Biochemist: The target is a DUF7149 domain-containing protein from Staphylococcus pseudintermedius: MMSKEKLNTKAFQEIIAYYLNERLIYKNLEIKKVIITNGLSWFIIEAKEIEKYFFKNKNLIDLVTKFYNNQLSSNKTDFLYSEVIAPEIDKSIEKGITIAHFDLRHALKQGDKIEIKKII

The starting antibody Fv, numbered sequentially along its heavy (HC) and light (LC) chains, is: VH: QVQLVQSGAEVKKPGASVKVSCKASGYTLSSHALSWVRQAPGQGIEWMGWIYPIVDYPNYAQKVQGRVTMTTDRSTSTAYMDLRSLRSDDTAVYYCARREGYDERTGYYSDSLDVWGQGTTVTVSS VL: DVVMTQSPLSLPVTLGQPASISCRSSQSLSTSKGYAYLNWFQQRPGQSPRRLIYKASNRASGVPDRFSGSGSGTDFTLKISRVEAEDVGFYYCMQTLDEPYTFGGGTKVEIK

Co-folded model of the target and the binder:
């Protein structure tokens, strides 16, 4: 589970892969933020941060594009997550990518539920 | 015991090609990217690129782009580096080296080279 | 490309005495977590390189504790607290921040 102590999780890898697929294959420029949440703990990354840290790595972008275009000899998503995206997440975190975090548990003493919503 | 065992020394003339092999044992070849580096006499070590064997995707350093082909054969657990149009300044010891990758115990990703082959001397002379 | 500069090029040492090798990068390799994308390798005479240090200060498995790495930003140091005869050879730093990955020019350690 994603936490301030462990950010590079499968959820983070999956949402970055999703963003890259939308941007590179579907040319979708409408995603402004990505959100990882269990309803109480929220991690928010602006698209500008993803562009800043991931798109300057031209080899990564080329590989991901070929992956989603079925131009590689394998289509295993575990490869994409663990061998391609996860290392770049580590480097992005260490280079200072901004990840906003808040925890609603202080505000939700009565056990209220918060719906997970995509923020655009 | 993870090992990378390379093919033997080669003597070539300018304009020829060389194909160096690197056999992996003690791990599954496709579980790690594999780098190639070279070390010329009196010069430092130069990174030539790496290949992701599971998807057969090479990433070449720009200095060798166009002259190098990196491939793998998973059935024999062997990687290959083919360098074409050899010049005298390609004389070097060529190494394959494994990218460390993800360590589940620590949660760290590392592009460091944790295991090296013994090296293959390629001599290019007239 | 990130340029890596090592000094000294040659380091004669007396057995049992300390040795120190410097590596400087053309751009910062440091992280906010106190480590860096900087590695050290040892190449004994006639052998392939082996890894000593990764992330600037972490010893690789099987590396004796007389080897230590330190530094941040653009300046890094490998120290051998007490040089032994088996420590003769070349030492290289390597950055893994950005491709192409680059090595320092090497430092030859030899016994006086």
């Amino acid at each position: 589970m994603m936490s301030k102590e462990k950010l590079n999780t499968k959820a983070f890898q999956e949402i970055i892969a999703y963003y890259l697929n939308e941007r590179l294959i579907y040319k979708n420029l409408e995603i402004k933020k990505v959100i990882i949440t269990n309803g109480l703990s929220w991690f928010i990354i602006e698209a500008k941060e993803i562009e800043k840290y991931f798109f300057k790595n031209k080899n990564l972008i080329d590989l991901v594009t070929k992956f989603y275009n079925n131009q590689l000899s394998s289509n295993k998503t575990d490869f994409l997550y663990s061998e391609v995206i996860a290392p770049e997440i580590d480097k992005s975190i260490e280079k200072g990518i901004t990840i906003a975090h808040f925890d609603l548990r202080h505000a939700l003493k009565q056990g209220d539920k918060i719906e997970i919503k995509k923020i655009i | 015991q993870v090992q990378l065992v390379q093919s033997g020394a080669e003597v070539k003339k300018p304009g020829a090609s060389v194909k160096v092999s690197c056999k992996a044992s003690g791990y599954t070849l496709s579980s790690h990217a594999l780098s190639w580096v070279r070390q010329a006499p009196g010069q430092g070590i130069e990174w030539m690129g790496w290949i992701y064997p599971i998807v057969d995707y090479p990433n070449y350093a720009q200095k060798v782009q166009g002259r190098v082909t990196m491939t793998t054969d998973r059935s024999t657990s062997t990687a290959y580096m083919d360098l074409r149009s050899l010049r005298s300044d390609d004389t070097a010891v060529y190494y394959c080296a494994r990218r460390e990758g993800y360590d589940e115990r620590t949660g760290y990703y590392s592009d460091s080279l944790d295991v090296w082959g013994q090296g293959t001397t390629v001599t290019v002379s007239s | 490309d990130v340029v890596m500069t090592q000094s000294p090029l040659s380091l004669p040492v007396t057995l049992g005495q300390p040795a120190s090798i410097s590596c400087r990068s053309s751009q910062s390799l440091s992280t906010s977590k106190g480590y860096a994308y900087l590695n050290w390798f040892q190449q004994r005479p006639g052998q392939s390189p082996r890894r000593l240090i990764y992330k600037a200060s972490n010893r690789a498995s099987g590396v004796p504790d007389r080897f230590s790495g330190s530094g941040s930003g653009t300046d890094f140091t490998l120290k051998i607290s007490r040089v032994e005869a088996e420590d003769v050879g070349f030492y290289y730093c390597m950055q893994t921040l950005d491709e192409p990955y680059t090595f320092g020019g090497g430092t030859k350690v030899e016994i006086k």

Structural biologist: Every structure and outcome here is computed rather than measured.

Biochemist: The first round makes HC Arg99→Asn and Tyr109→Trp. The arginine forms a salt bridge with target Glu83, and the tyrosine rests on target Ala86, Pro87 and Asp90. Upgrade or downgrade?

Structural biologist: A predicted downgrade, with no reliable binding pose. Asparagine cannot replace the charge, and tryptophan may be too bulky.

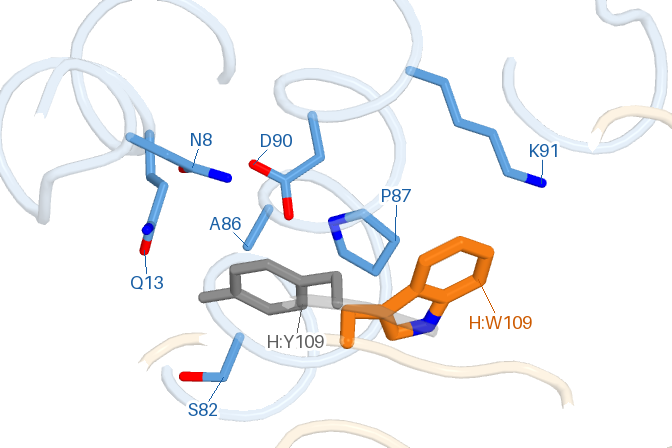
HC Tyr109→Trp, old side chain gray and new orange, with target residues including Ala86, Pro87 and Asp90 in blue. In every panel, a dashed line is a polar contact in that particular model; the text counts only contacts that most of the models share.

Biochemist: HC Ser31 grazes target Glu83, and LC Tyr37 lies against target Lys91 and Glu94. Do HC Ser31→Arg and LC Tyr37→Leu reduce affinity?

Structural biologist: Yes, predicted affinity falls, and the new contacts are uncertain. Leucine may cover those long side chains less well than a ring.

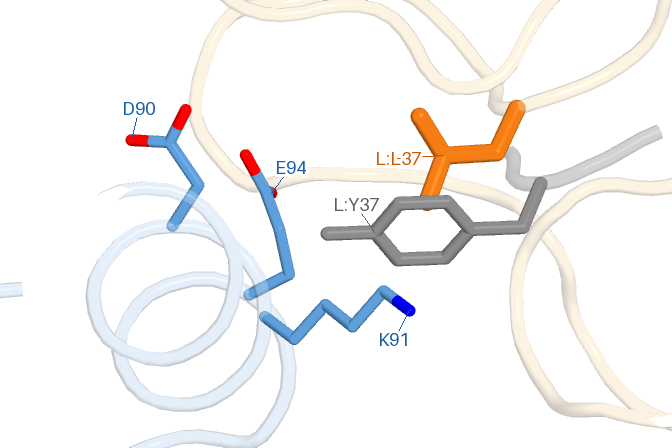
LC Tyr37→Leu with target Asp90, Lys91 and Glu94.

Biochemist: Take HC Gly107→Ser and LC Lys33→Ala. The glycine has no stable target contact, while the lysine pairs with target Glu94. If built, would this beat the start?

Structural biologist: Most likely, yes, so it becomes the working design. Neither new residue holds the target, but LC Thr31 gains a hydrogen bond to target Glu94's backbone, and LC Leu97 meets target Lys91. Perhaps the loops settle better, outweighing the lost salt bridge.

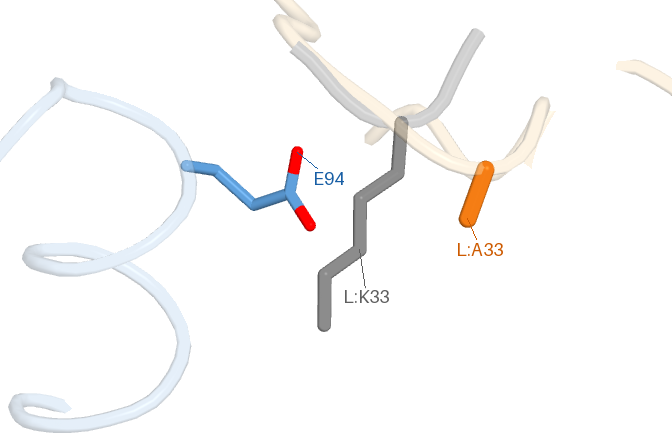
LC Lys33→Ala with target Glu94.

Biochemist: HC Ala33 makes no lasting contact, and HC Ile54 leans on target Phe79. Would you expect HC Ala33→Thr and Ile54→Arg to loosen the hold?

Structural biologist: Yes, the modelled hold loosens greatly, leaving no clear pose. A charged arginine probably suits that hydrophobic ring poorly, though the threonine may contribute.

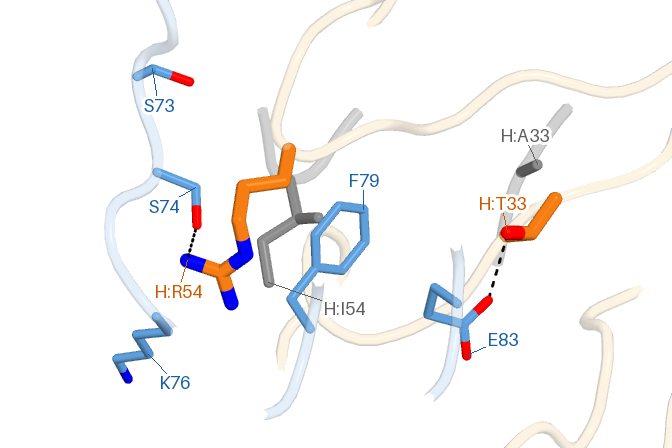
HC Ile54→Arg and Ala33→Thr with target Lys76, Phe79 and Glu83.

Biochemist: HC Tyr52 touches target Leu63 and Phe79, and HC Asn59 hydrogen-bonds to the target's own Asn59. Would HC Tyr52→Lys and Asn59→Asp hurt the grip?

Structural biologist: Yes, predicted binding weakens sharply, with no dependable pose. Lysine may bury a charge in a hydrophobic patch, and aspartate lacks the amide's hydrogen-bond donor.

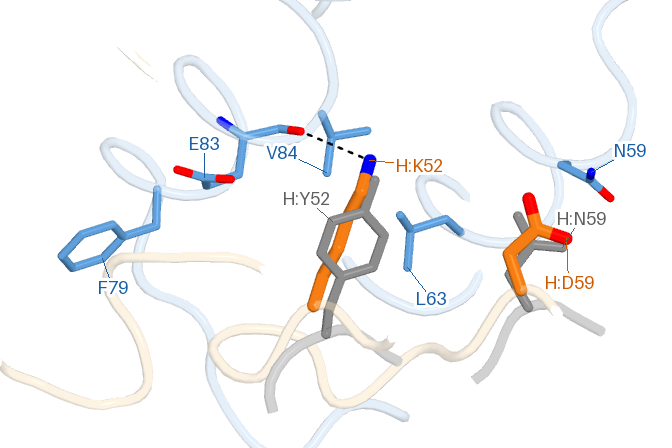
HC Tyr52→Lys and Asn59→Asp with target Asn59, Leu63 and Phe79.

Biochemist: LC Ser32 hydrogen-bonds to target Glu94, and LC Asp98 pairs with target Lys95. Is LC Ser32→Thr with Asp98→Phe a step up or down?

Structural biologist: A large predicted step down, with contacts unresolved. Trading a salt bridge for an oily ring is a plausible cause, although threonine could also crowd its loop.

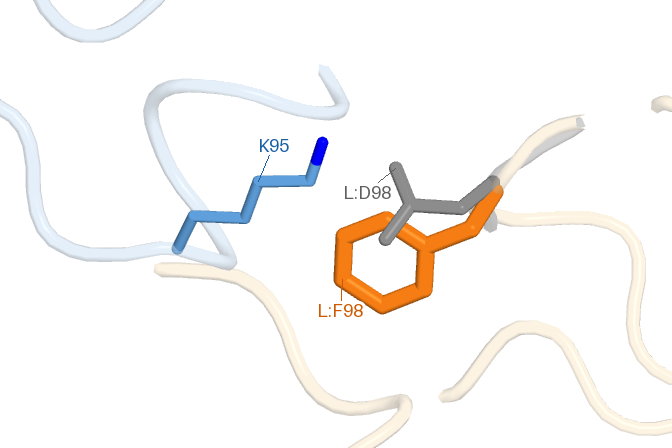
LC Asp98→Phe, overlaid on the earlier pose, with target Lys95.

Biochemist: HC Asp56 brushes target Ser73. HC Tyr108 contacts target Asp90 and hydrogen-bonds to target Glu94. Do HC Asp56→Pro and Tyr108→Ile lower affinity?

Structural biologist: Yes, computed affinity drops steeply, and no convincing pose emerges. Isoleucine lacks the ring and hydroxyl, while proline may distort its loop.

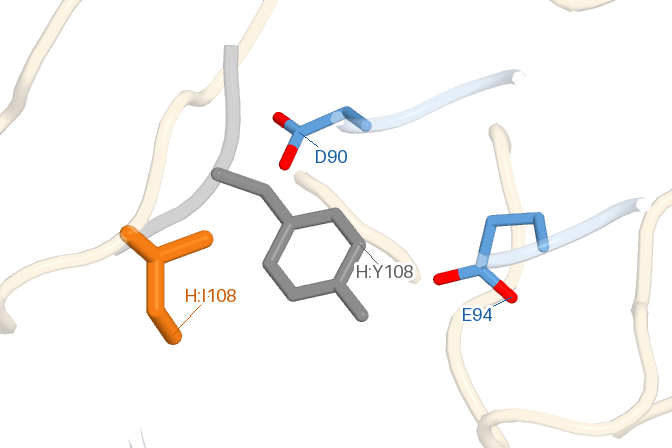
HC Tyr108→Ile with target Asp90 and Glu94.

Biochemist: HC Val55 nestles among target Leu72, Ser74 and Phe79, its backbone bonding to target Ser73. LC Tyr35 skims target Glu94. Would HC Val55→Met with LC Tyr35→Gly beat the working design?

Structural biologist: Probably not; it is predicted to fall far short, without a trustworthy pose. Methionine may overfill valine's niche, and glycine may slacken the light-chain loop.

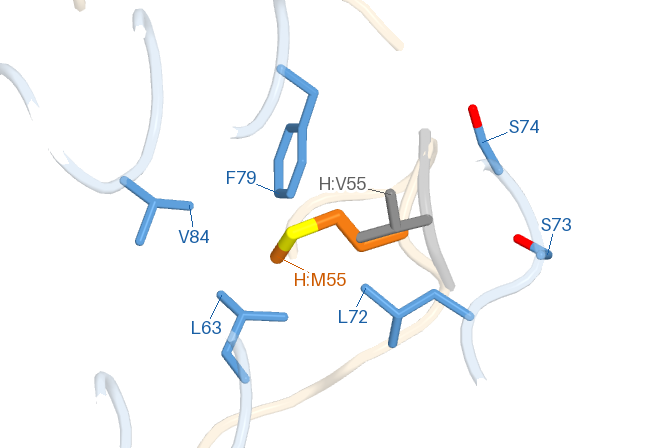
HC Val55→Met, overlaid on the earlier pose, with target Leu72, Ser73 and Phe79.

Biochemist: HC Asp111 forms a salt bridge with target Lys91, while LC Ala36 has no regular partner. Should HC Asp111→Asn and LC Ala36→Thr loosen the hold?

Structural biologist: Yes, considerably in the prediction, and the pose is uncertain. Asparagine keeps the shape but drops the charge, so I suspect the salt bridge matters, without ruling out the threonine.

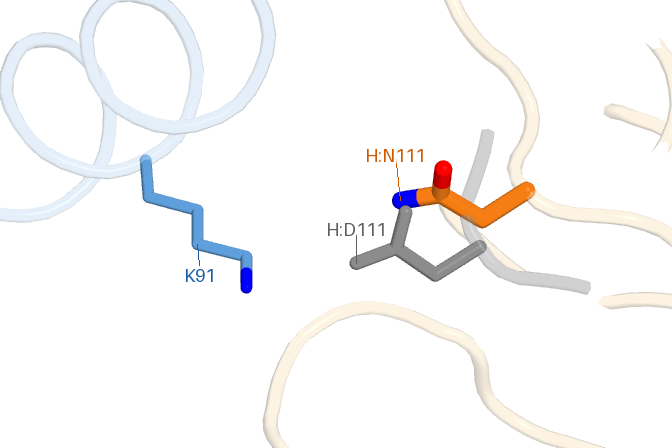
HC Asp111→Asn with target Lys91.

Biochemist: HC His32 has no steady contact, and LC Thr31 touches target Glu94 and bonds to its backbone. Would HC His32→Ala and LC Thr31→Gly hurt the grip?

Structural biologist: No, the predicted grip improves, and both carry forward. The alanine grazes target Glu83, and the glycine's backbone hydrogen-bonds to target Glu94. Shedding a side chain may let the light-chain loop fit closer, but either substitution could be responsible.

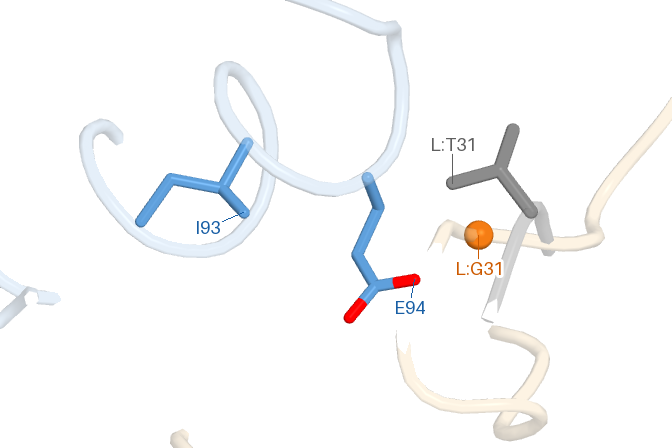
LC Thr31→Gly with target Ile93 and Glu94.

Biochemist: Those same residues, beside target Glu83 and Glu94, now change by HC Ala32→His and LC Gly31→Leu. Upgrade or downgrade?

Structural biologist: A major predicted downgrade, with no settled pose. Earlier designs accommodate the histidine, so leucine's bulk is the likelier culprit.

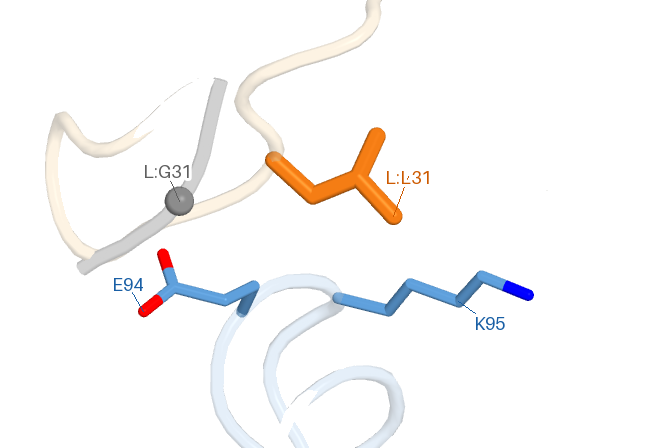
LC Gly31→Leu, overlaid on the earlier pose, with target Glu94 and Lys95.

Biochemist: HC Ile54 still rests on target Phe79, and HC Thr106 has no consistent contact. Do HC Ile54→Met and Thr106→Ser reduce affinity?

Structural biologist: No, predicted affinity rises, and both are kept. Methionine reaches target Ser74, Lys76 and Phe79, while the serine stays unengaged. HC Asp56 gains a hydrogen bond to target Ser73, and LC Ala33 and Gly34 add contacts with target Glu94. A flexible, uncharged chain plausibly fits where arginine may not, though its effect isn't isolated.

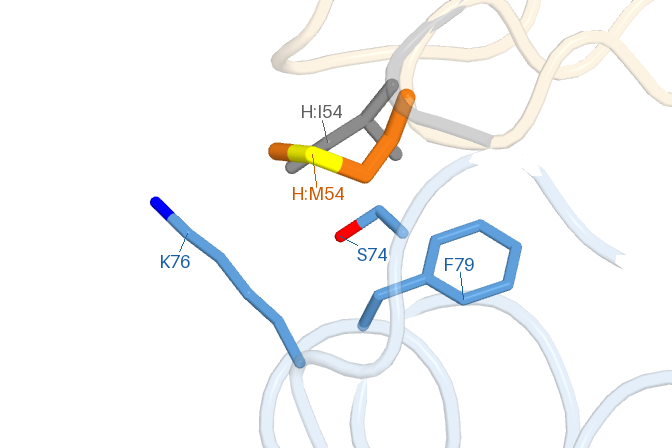
HC Ile54→Met with target Ser74, Lys76 and Phe79.

Biochemist: HC Ser31 brushes target Glu83, and LC Ala33 meets target Glu94 through packing and a backbone hydrogen bond. If built, would HC Ser31→Gly with LC Ala33→Phe beat the working design?

Structural biologist: Probably not; it is expected to fall short. Glycine keeps the faint contact, but phenylalanine finds no partner, perhaps being too large. Hydrogen bonds from HC Asp56 to target Ser73 and LC Tyr35 to target Asp90 also disappear.

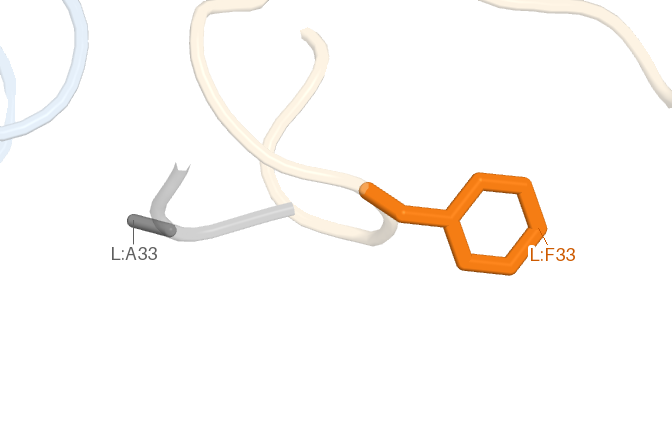
LC Ala33→Phe, with the earlier binder overlaid on the new pose and no target residue near enough to draw.

Biochemist: With HC Asp56 bonded to target Ser73 and LC Ala33 against target Glu94, would you expect HC Asp56→Tyr and LC Ala33→Val to loosen the hold?

Structural biologist: Yes, the modelled hold is much looser. Tyrosine only grazes target Ser73. Valine still touches target Glu94, but LC Gly34 loses its bond there and LC Tyr35 leaves target Asp90, which HC Tyr108 and Tyr109 now lean on. That packing seemingly cannot repay the lost hydrogen bonds.

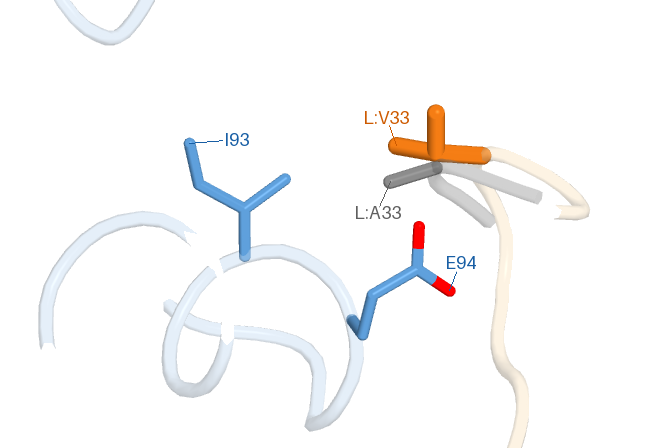
LC Ala33→Val with target Ile93 and Glu94.

Biochemist: HC Tyr52 sits against target Leu63, Phe79 and Glu83, and LC Tyr101 hydrogen-bonds to target Lys91. Would HC Tyr52→Phe and LC Tyr101→Glu hurt the grip?

Structural biologist: Yes, predicted binding is far weaker. Phenylalanine keeps the ring and glutamate could pair with lysine, so without a credible pose the cause stays unclear.

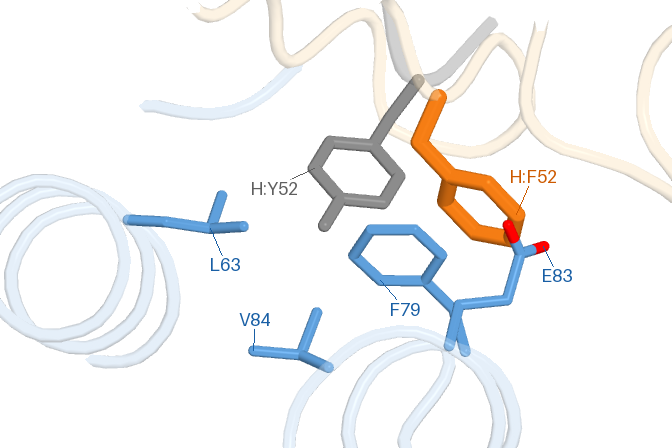
HC Tyr52→Phe, overlaid on the earlier pose, with target Leu63, Phe79 and Glu83.

Biochemist: HC Ser30 skims target Glu83, and LC Leu97 lies against target Lys91 and Lys95. Is HC Ser30→His with LC Leu97→Pro an upgrade or a downgrade?

Structural biologist: A large predicted downgrade. Histidine has no stable contact, and proline scarcely reaches target Lys91. HC Tyr52 gains contacts, but HC Tyr109 and LC Gly34 lose their backbone bonds to the target, suggesting that the interface shifts.

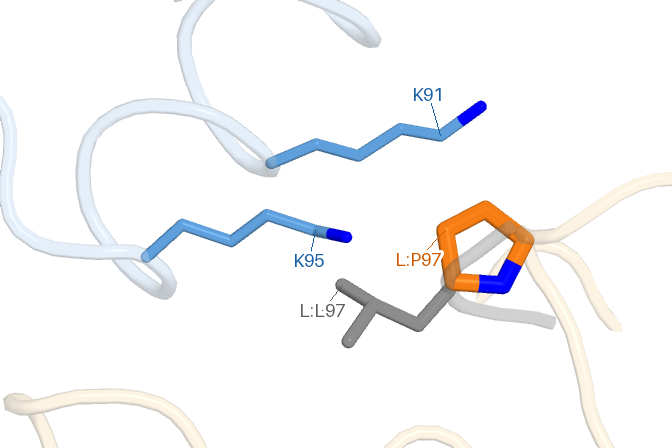
LC Leu97→Pro with target Lys91 and Lys95.

Biochemist: Which design comes out best?

Structural biologist: The one carrying HC His32→Ala, Ile54→Met, Thr106→Ser and Gly107→Ser with LC Thr31→Gly and Lys33→Ala. It has a confidently modelled interface and is predicted to bind far better than the start: VH: QVQLVQSGAEVKKPGASVKVSCKASGYTLSSAALSWVRQAPGQGIEWMGWIYPMVDYPNYAQKVQGRVTMTTDRSTSTAYMDLRSLRSDDTAVYYCARREGYDERSSYYSDSLDVWGQGTTVTVSS VL: DVVMTQSPLSLPVTLGQPASISCRSSQSLSGSAGYAYLNWFQQRPGQSPRRLIYKASNRASGVPDRFSGSGSGTDFTLKISRVEAEDVGFYYCMQTLDEPYTFGGGTKVEIK

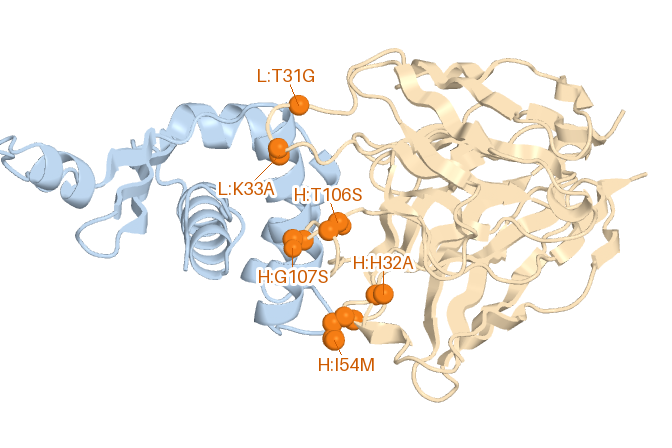
The final complex, target pale blue and binder pale orange, with changed side chains as orange spheres.

Biochemist: So what does this target want?

Structural biologist: Substitutions come in pairs, so individual preferences are inferences. Around target Leu63, Leu72 and Phe79, the predictions favor aromatic and hydrophobic residues: HC Tyr52, Met54, Val55 and Tyr57, with HC Asp56 and Asn59 supplying hydrogen bonds nearby. They favor matched charges too: HC Arg99 for target Glu83, HC Asp111 for target Lys91, and LC Asp98 for target Lys95. HC Tyr109 and LC Tyr37, Leu97 and Tyr101 add packing and hydrogen bonds along that helical stretch.

Beside target Glu94, they favor small residues at LC 31 to 34, letting the backbone make hydrogen bonds. They disfavor bulk in that loop, positive charge at HC 52 or 54, proline at HC 56 or LC 97, and losing any of those three salt bridges.